Side-chain swaps in a minibinder against an Abi family protein

A tryptophan sat among the leucines, isoleucines and phenylalanines of the binding site on the target, an Abi family protein from Enterobacterales. Charged side chains bordered this largely helical surface.

Target sequence, possibly a single domain: MTIGCLYKIVNTIDFSYFKSLPSPQSKILDELAAEFGARDFKAWVNWIQRLRDIRNRCAHHSRLWNAKLAVPSGIANELIIDATQPNRPYLSIAVIQKMVKTLGMHDINMREALHSLFNSHRAAMLYLHDTGFPVHWENDPFWQ

Starting minibinder, 63 residues: SIFRAFAKYILKVLLSDDDDDDDEEELRAGINVFLALKSGDEEAFAGLSDDEEDLLYELEENN

This is the structural model for those sequences.
């Protein structure tokens, strides 16, 4: 069992109760997801799991930058971004940015945080291709 | 709006919490309060826990 598999087991939140709710509650949960920029509640739940995957790997100094991660769902119309390596950190980090940007959380600057992280972990910069980050990703308006 | 403040609360919990064991409980509380607020259903409000009511009050006061 890889470290990534162990983290997935430990960090899975059980949303089964909320996923089984009937209308009108199911419609209200889709409205909650929309506040975060997600297509529907199922997509939002998936995005929360991707957020936790990233956070937990960072907190435990796991091999984040060359990791193969679960692929975010509900992306096609919601993120206009380079998704050529969807099982790498870039797309998972991108769903976090989408949620931050949609909520207008001005006290969180994901581009600046990522810059600081890369500067303090130079080894990650050497393996940038394995992270899924395109060259000059900072110039994409998605990160502004 | 109160609903957006709530979504911001939820995201901050997820981003700043180093202890994953509390995430599910805090997230459940936030979703339950969001459901109650949007529905306006008296039964949903009556079913909120003390912690969930405290969360609702705090966010309403700051919004």
């Amino acid at each position: 069992m890889t470290i990534g598999c162990l983290y997935k087991i430990v960090n899975t939140i059980d949303f089964s109760y909320f996923k089984s709710l009937p209308s009108p509650q199911s419609k209200i949960l889709d409205e909650l997801a929309a506040e975060f920029g997600a297509r529907d509640f199922k997509a939002w739940v998936n995005w929360i799991q991707r957020l936790r995957d990233i956070r937990n790997r960072c907190a435990h100094h796991s091999r984040l930058w060359n990791a193969k991660l679960a692929v975010p769902s509900g992306i096609a119309n919601e993120l206009i971004i380079d998704a050529t390596q969807p099982n790498r950190p870039y797309l998972s980090i991108a769903v976090i940015q989408k949620m931050v940007k949609t909520l207008g959380m001005h006290d969180i600057n994901m581009r600046e945080a990522l810059h600081s992280l890369f500067n303090s972990h130079r080894a990650a910069m050497l393996y940038l291709h394995d992270t899924g980050f395109p060259v000059h990703w900072e110039n994409d308006p998605f990160w502004q | 709006s109160i609903f957006r403040a709530f979504a911001k609360y939820i995201l901050k919990v997820l981003l700043s919490d180093d202890d994953d064991d509390d995430d599910e409980e805090e997230l459940r509380a936030g979703i339950n309060v969001f459901l109650a607020l949007k529905s306006g259903d008296e039964e949903a409000f009556a079913g909120l826990s003390d912690d969930e009511e405290d969360l609702l009050y705090e966010l309403e006061e700051n919004n």

All structures and outcomes here were computational predictions, and none was measured.

The binder met the target with two helices joined by an acidic loop. Its first helix lay against target Phe36, Leu103 and Met105, and its second ran past target Ile13, Phe18 and Ile28. Each new design was made from, and compared with, the working design, meaning the best one so far.

Design 1. E24Q and L27Q put two glutamines into the second helix, where Glu24 had rested against target Ile13 and Leu27 against Phe15 and Trp44. The design ranked lower than the start and was dropped. It could not be placed reliably on the target, so its contacts were unknown. A polar amide may have suited the aromatic patch poorly, although the lost charge at position 24 could also have mattered.

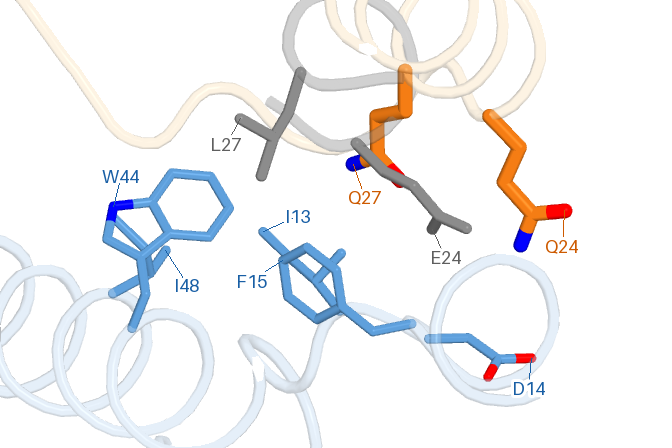
E24Q and L27Q overlaid on the earlier pose near target Ile13, Phe15 and Trp44, with old side chains gray, new ones orange and target residues blue. Dashes in these pictures mark polar contacts in a single prediction; some don't hold up in repeat predictions, and the text doesn't count them.

Design 2. L11M was paired with S39G. Leu11, in the first helix, had nestled among target Phe36, Met99, Val100, Leu103 and Met105, while Ser39, in the second, only grazed Ile28. The pair scored about level with the start, which remained the working design. Met11 occupied much the same hydrophobic pocket, exchanging target Val100 for Leu51, and binder Lys12 lost its salt bridge to Asp107. Small gains and losses may have cancelled.

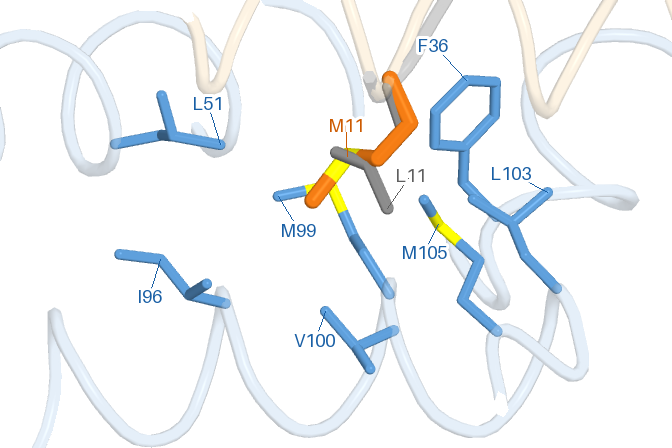
L11M among target Phe36, Leu51, Met99, Leu103 and Met105.

Design 3. D20A and L27H altered the loop and the second helix. Asp20 had formed salt bridges with target Arg52 and Arg55 and a hydrogen bond with Asn56, and Leu27 had touched Phe15 and Trp44. This design scored below the start and was discarded. No dependable bound arrangement emerged. Either removing the charge pairs or setting a polar ring against the aromatic patch could have been responsible.

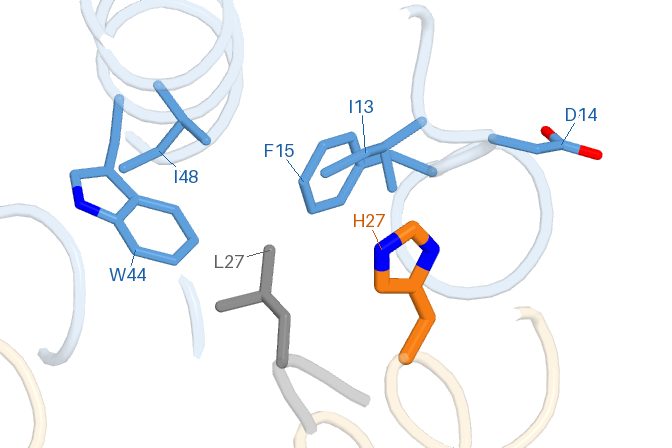
L27H overlaid on the earlier pose beside target Phe15, Trp44 and Ile48.

Design 4. F34Y added a hydroxyl to a second-helix ring that had lain against target Ile28, Glu31 and Leu32. The result ranked higher and became the working design. Tyr34 stayed on Ile28 and Leu32 and formed a hydrogen bond with target Glu35. Tyrosine probably suited this boundary because its ring covered nonpolar side chains while its tip reached a carboxylate.

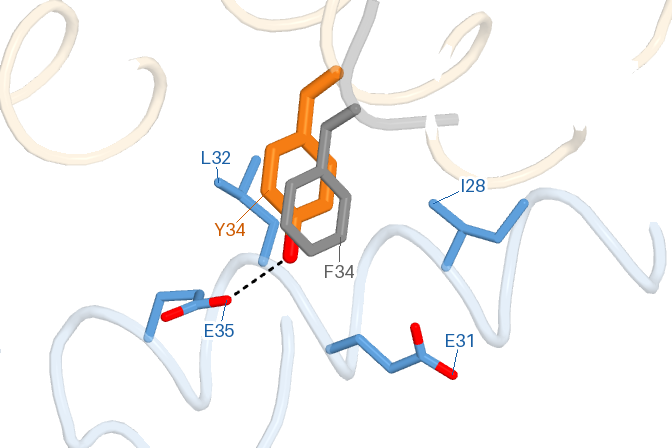
F34Y with target Ile28, Glu31, Leu32 and Glu35.

Design 5. L27F enlarged a second-helix leucine that now touched target Ile13 and Phe15. The ranking was essentially unchanged, and leucine stayed. Phe27 kept both neighbours and extended to target Trp44 and Ile48. The patch evidently had room for a larger hydrophobic group, but the added contacts brought no clear advantage.

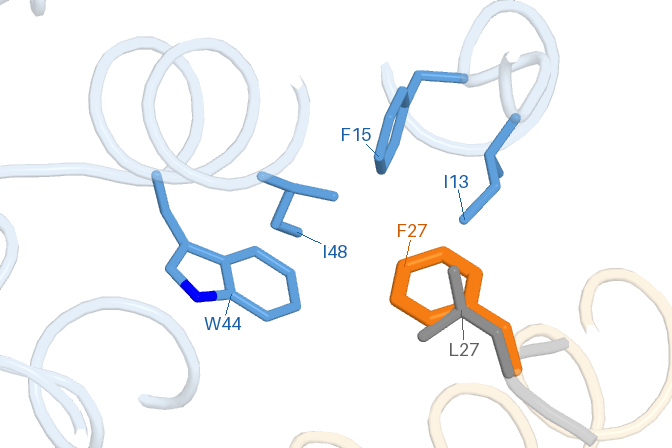
L27F with target Ile13, Phe15, Trp44 and Ile48.

Design 6. D21L and L35W came together. Asp21, in the loop, had only brushed target Leu6, whereas Leu35, in the second helix, had fitted among Phe18, Gln25, Ile28 and Leu29. The pair ranked lower and was not kept. The binder's placement was too uncertain to assign contacts. Tryptophan may have been too bulky for the space leucine filled, though the loop swap was not tested separately.

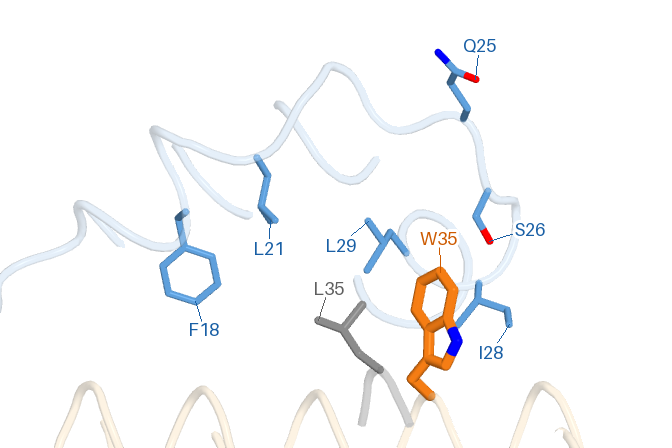
L35W near target Phe18, Gln25, Ile28 and Leu29.

Design 7. L11M returned on its own, replacing the leucine surrounded by target Phe36, Met99, Val100, Leu103 and Met105. It scored above the working design and was carried forward. Met11 touched the same residues, and binder Asn32 gained a contact with target Phe18. The flexible, unbranched side chain may have fitted the pocket more closely. Design 2 had included S39G and lacked Tyr34, and either difference might explain its level result.

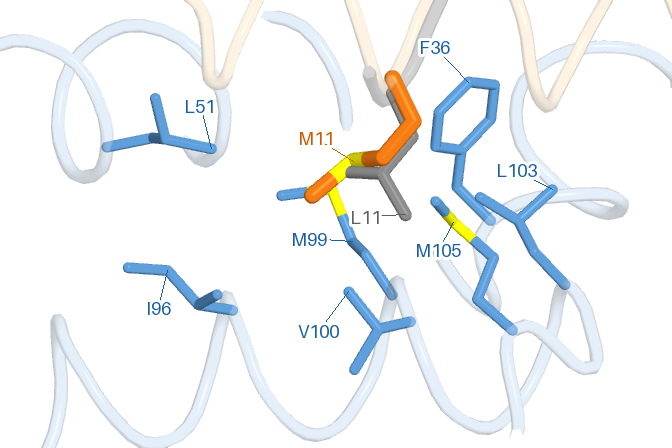
L11M with target Phe36, Met99, Val100, Leu103 and Met105.

Design 8. N32S and L35F changed two second-helix residues that both touched target Phe18, with Leu35 also meeting Gln25, Ile28 and Leu29. The design ranked far lower and was set aside. Ser32 made no lasting contact, and Phe35 lay against target Leu21, Gln25 and Ile28, away from Phe18 and Leu29. Binder Arg28 also left Phe18, and Tyr34 lost its hydrogen bond. Together with design 6, this suggested that large rings fitted poorly at position 35, although neither was tried alone.

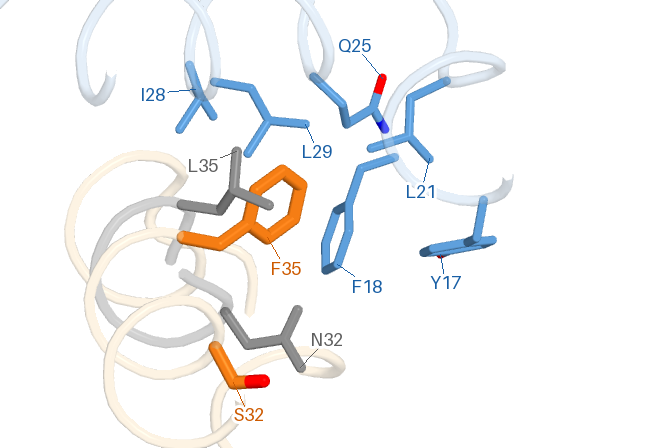
N32S and L35F around target Phe18, Leu21, Gln25 and Ile28.

Design 9. K8Q and K12R replaced two lysines one turn apart in the first helix. Both had leaned on target Met105, and Lys8 also on Leu103. The combination ranked higher, so both swaps entered the working design. Gln8 formed a hydrogen bond to the backbone of Leu103, and Arg12 made a salt bridge with target Asp107, while both stayed against Met105. Either polar link at the rim of the hydrophobic pocket could have supplied the gain.

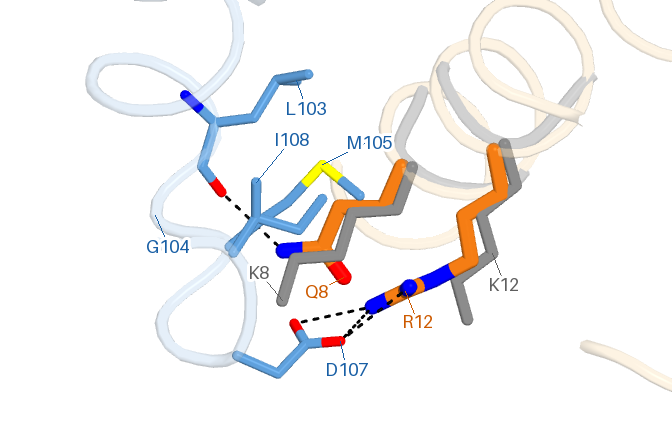
K8Q and K12R beside target Leu103, Met105 and Asp107.

Design 10. D18E lengthened an acidic loop residue that had no persistent partner on the target. It scored on a par with the working design and was not adopted. Glu18 found no partner either, which probably explained why the extra length mattered little.

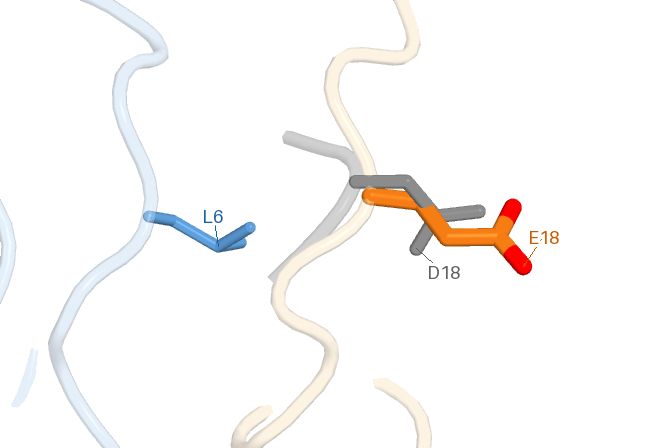
D18E with target Leu6.

Design 11. F3Y and L27I made one swap in each helix. Phe3 had only skimmed target Glu35, and Leu27 had touched Ile13 and Phe15. Scoring above the working design, this pair was retained. Tyr3 remained marginal, while Ile27 rested on Phe15 alone. Binder Ile31 also came against target Phe15, and Gln8 against Leu103. The differently branched isoleucine may have helped the helix settle, but the two swaps' contributions could not be separated.

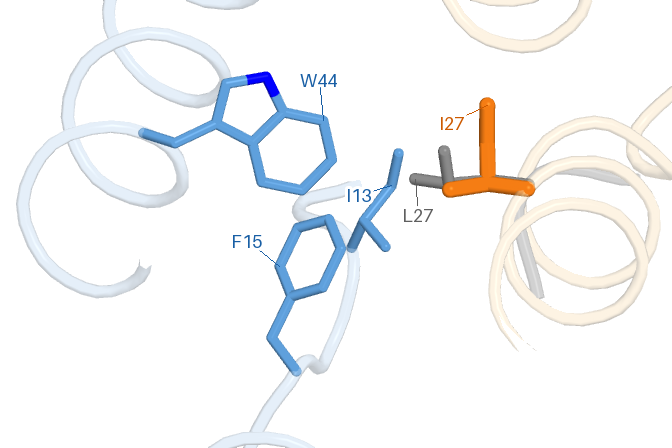
L27I with target Ile13, Phe15 and Trp44.

Design 12. E24D shortened a glutamate near the start of the second helix that had touched target Ile13 and formed a hydrogen bond to the backbone of Asp14. The design ranked lower, so Glu24 stayed. Asp24 bonded instead to the backbone of target Thr12 and Ile13 and gained a salt bridge with Arg52, but binder Ile27 and Ile31 both lost Phe15. The new polar contacts apparently did not replace what the longer side chain had provided.

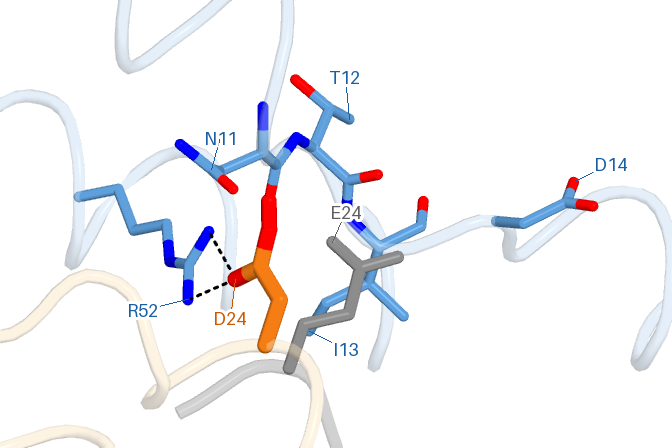
E24D among target Thr12, Ile13, Asp14 and Arg52.

Design 13. R28M and S39N both fell in the second helix, where Arg28 had lain against target Phe18 and Ser39 had scarcely reached Ile28. The result scored far below the working design and was rejected. Met28 touched target Phe15 and Phe18, and Asn39 stayed peripheral. Farther away, binder Ile10 lost target Leu32 and Trp44, and the backbone of binder Ser16 lost its hydrogen bond to Arg55. The local contacts did not explain the drop, but the distant losses hinted at a shift in how the binder sat.

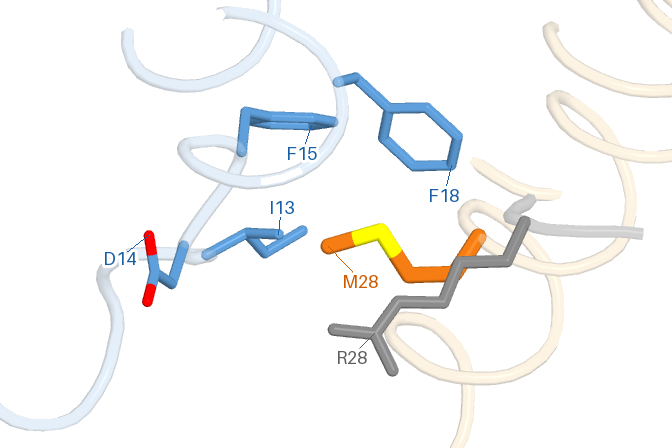
R28M near target Phe15 and Phe18.

Design 14. R12Y was combined with E24D. Arg12 had touched target Met105 and paired with Asp107, and Glu24 had met Ile13 and the backbone of Asp14. This design ranked far lower, and neither swap was kept. Tyr12 stayed on Met105 but offered Asp107 a hydrogen bond in place of the salt bridge, while Asp24 again exchanged Asp14 for Arg52. Because the drop exceeded that for E24D alone, losing the positive charge at position 12 probably added to the cost.

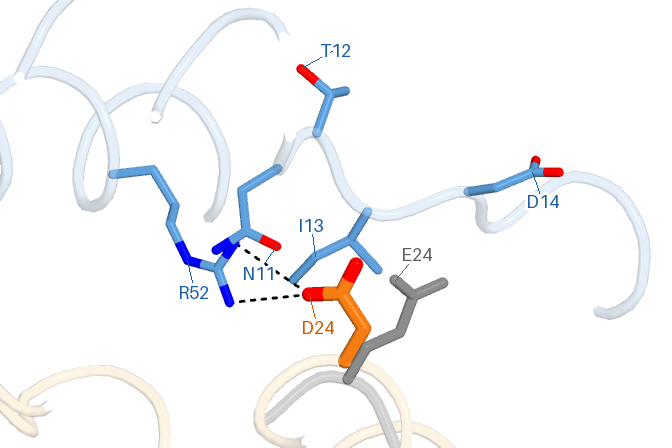
E24D with target Ile13, Asp14 and Arg52.

Design 15. R4K exchanged basic residues early in the first helix, where arginine made only glancing contact with target Glu35, Thr102, Leu103 and Gly104. The design ranked about the same, leaving Arg4 in place. Lys4 was similarly peripheral, so either side chain seemed acceptable at this edge.

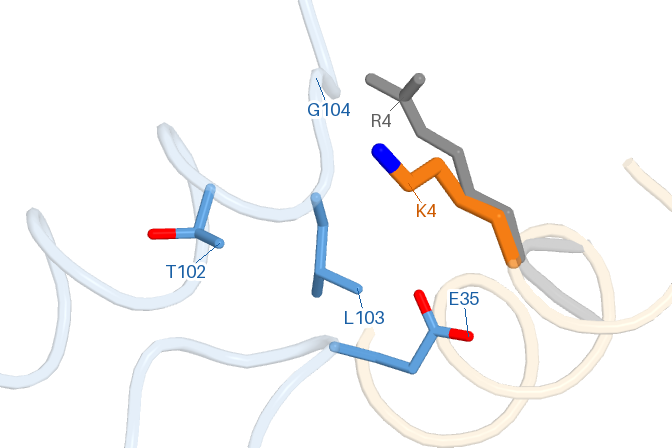
R4K near target Glu35, Thr102 and Leu103.

Design 16. D21E and N32E introduced glutamates into the loop and the second helix. Asp21 had no stable target contact, and Asn32 had rested on target Phe18. The pair scored far below the working design and was dropped. Glu21 remained free and Glu32 still touched Phe18, while the backbone of binder Leu14 lost its hydrogen bond to target Arg55. A carboxylate against an aromatic ring may have been costly, since it would shed water without gaining a countercharge.

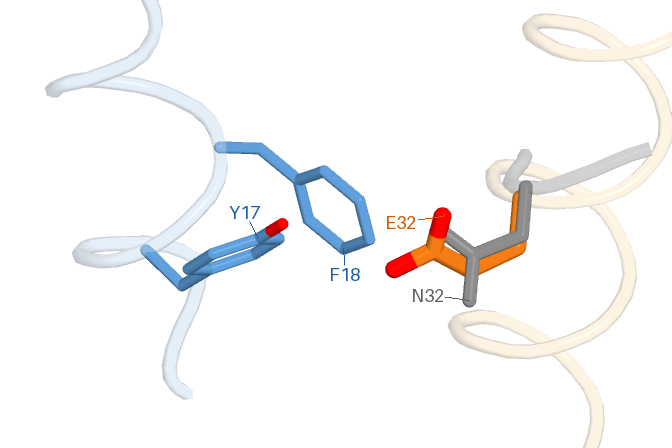
N32E beside target Tyr17 and Phe18.

Design 17. D21E was then made alone, at the same unengaged loop position. It ranked level with the working design, which kept Asp21. Glu21 again made no regular contact. By comparison, N32E was the likely source of the large drop in design 16.

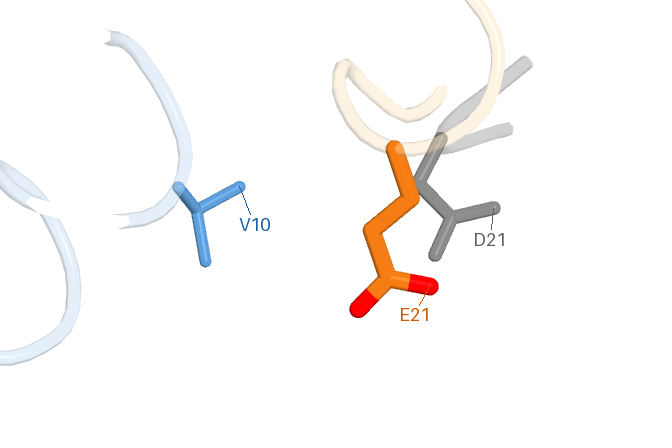
D21E with target Val10.

Design 18. L35I moved the branch point of the second-helix side chain lying among target Phe18, Gln25, Ile28 and Leu29. The design scored much like the working design, and Leu35 was retained. Ile35 lost Gln25 but held the hydrophobic neighbours, suggesting that size and aliphatic character mattered more here than exact shape.

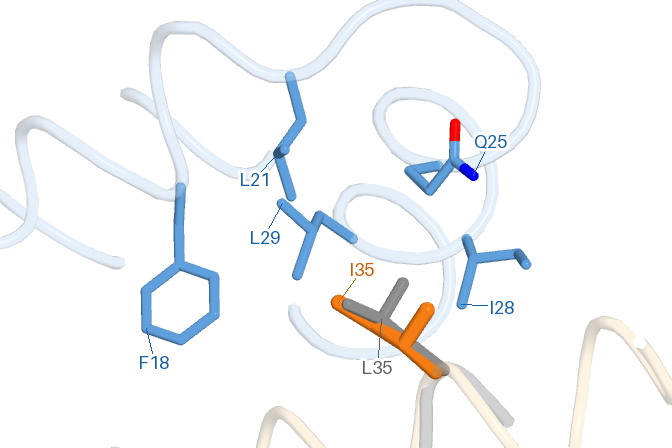
L35I among target Phe18, Gln25, Ile28 and Leu29.

Design 19. Q8K restored the original first-helix lysine where Gln8 had touched target Leu103 and Met105 and bonded to the Leu103 backbone. The ranking hardly moved, and Gln8 stayed. Lys8 kept both neighbours without the hydrogen bond, while binder Arg4 gained one to the backbone of target Thr102. Glutamine thus appeared dispensable, which pointed to K12R as the more likely source of the gain in design 9.

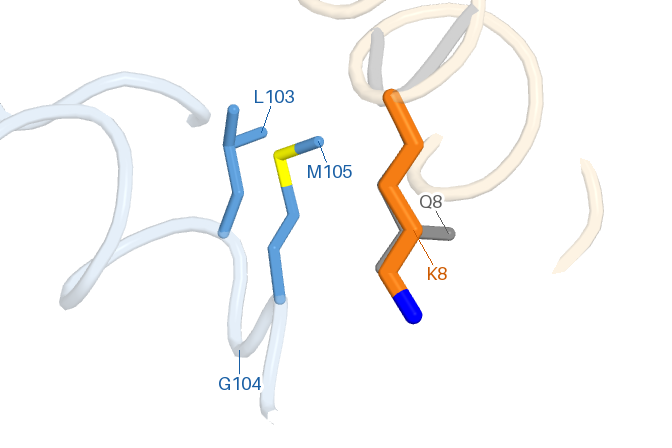
Q8K beside target Leu103, Gly104 and Met105.

Design 11 was the best overall. It carried F3Y, K8Q, L11M, K12R, L27I and F34Y, ranked far higher than the start, and had a confidently predicted interface.

Final sequence: SIYRAFAQYIMRVLLSDDDDDDDEEEIRAGINVYLALKSGDEEAFAGLSDDEEDLLYELEENN

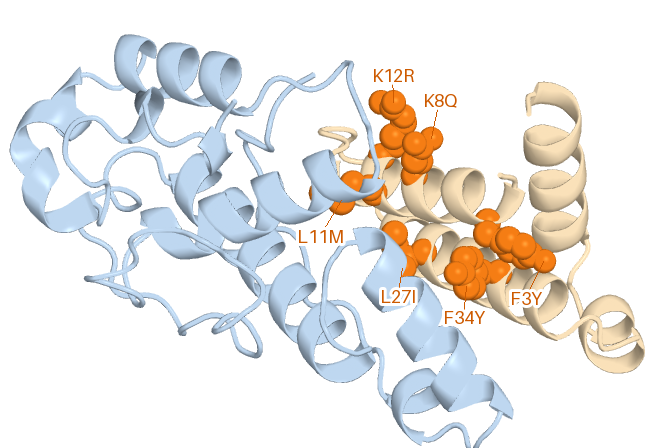
The final complex, with the target pale blue, the binder pale orange and side chains that differ from the start as orange spheres.

The predictions favored a hydrophobic face spread across both binder helices. On the first, Ala7, Ile10 and Leu14 covered the region around target Phe36, Trp44 and Ile48, and methionine was preferred at position 11, in the pocket lined by Phe36, Met99, Leu103 and Met105. On the second, Ile31 met target Phe15, Phe18, Leu32 and Trp44, flanked by a nonpolar residue at 27 and leucine or isoleucine at 35. Around this core, the favored polar side chains were those able to reach a partner: tyrosine at 34 for target Glu35, glutamate at 24 for the Asp14 backbone, and probably arginine at 12 for Asp107. Binder positions 4, 8, 18 and 21 tolerated modest swaps.

The predictions disfavored aspartate at binder position 24 and, by inference, glutamate at 32 and tyrosine at 12. On the weaker evidence of paired swaps, they also argued against polar residues at 27, large rings at 35, and replacing Asp20 or Arg28. Extra contacts alone did not ensure a higher rank, and the two single swaps that raised it, F34Y and L11M, were small adjustments to side chains already in the interface.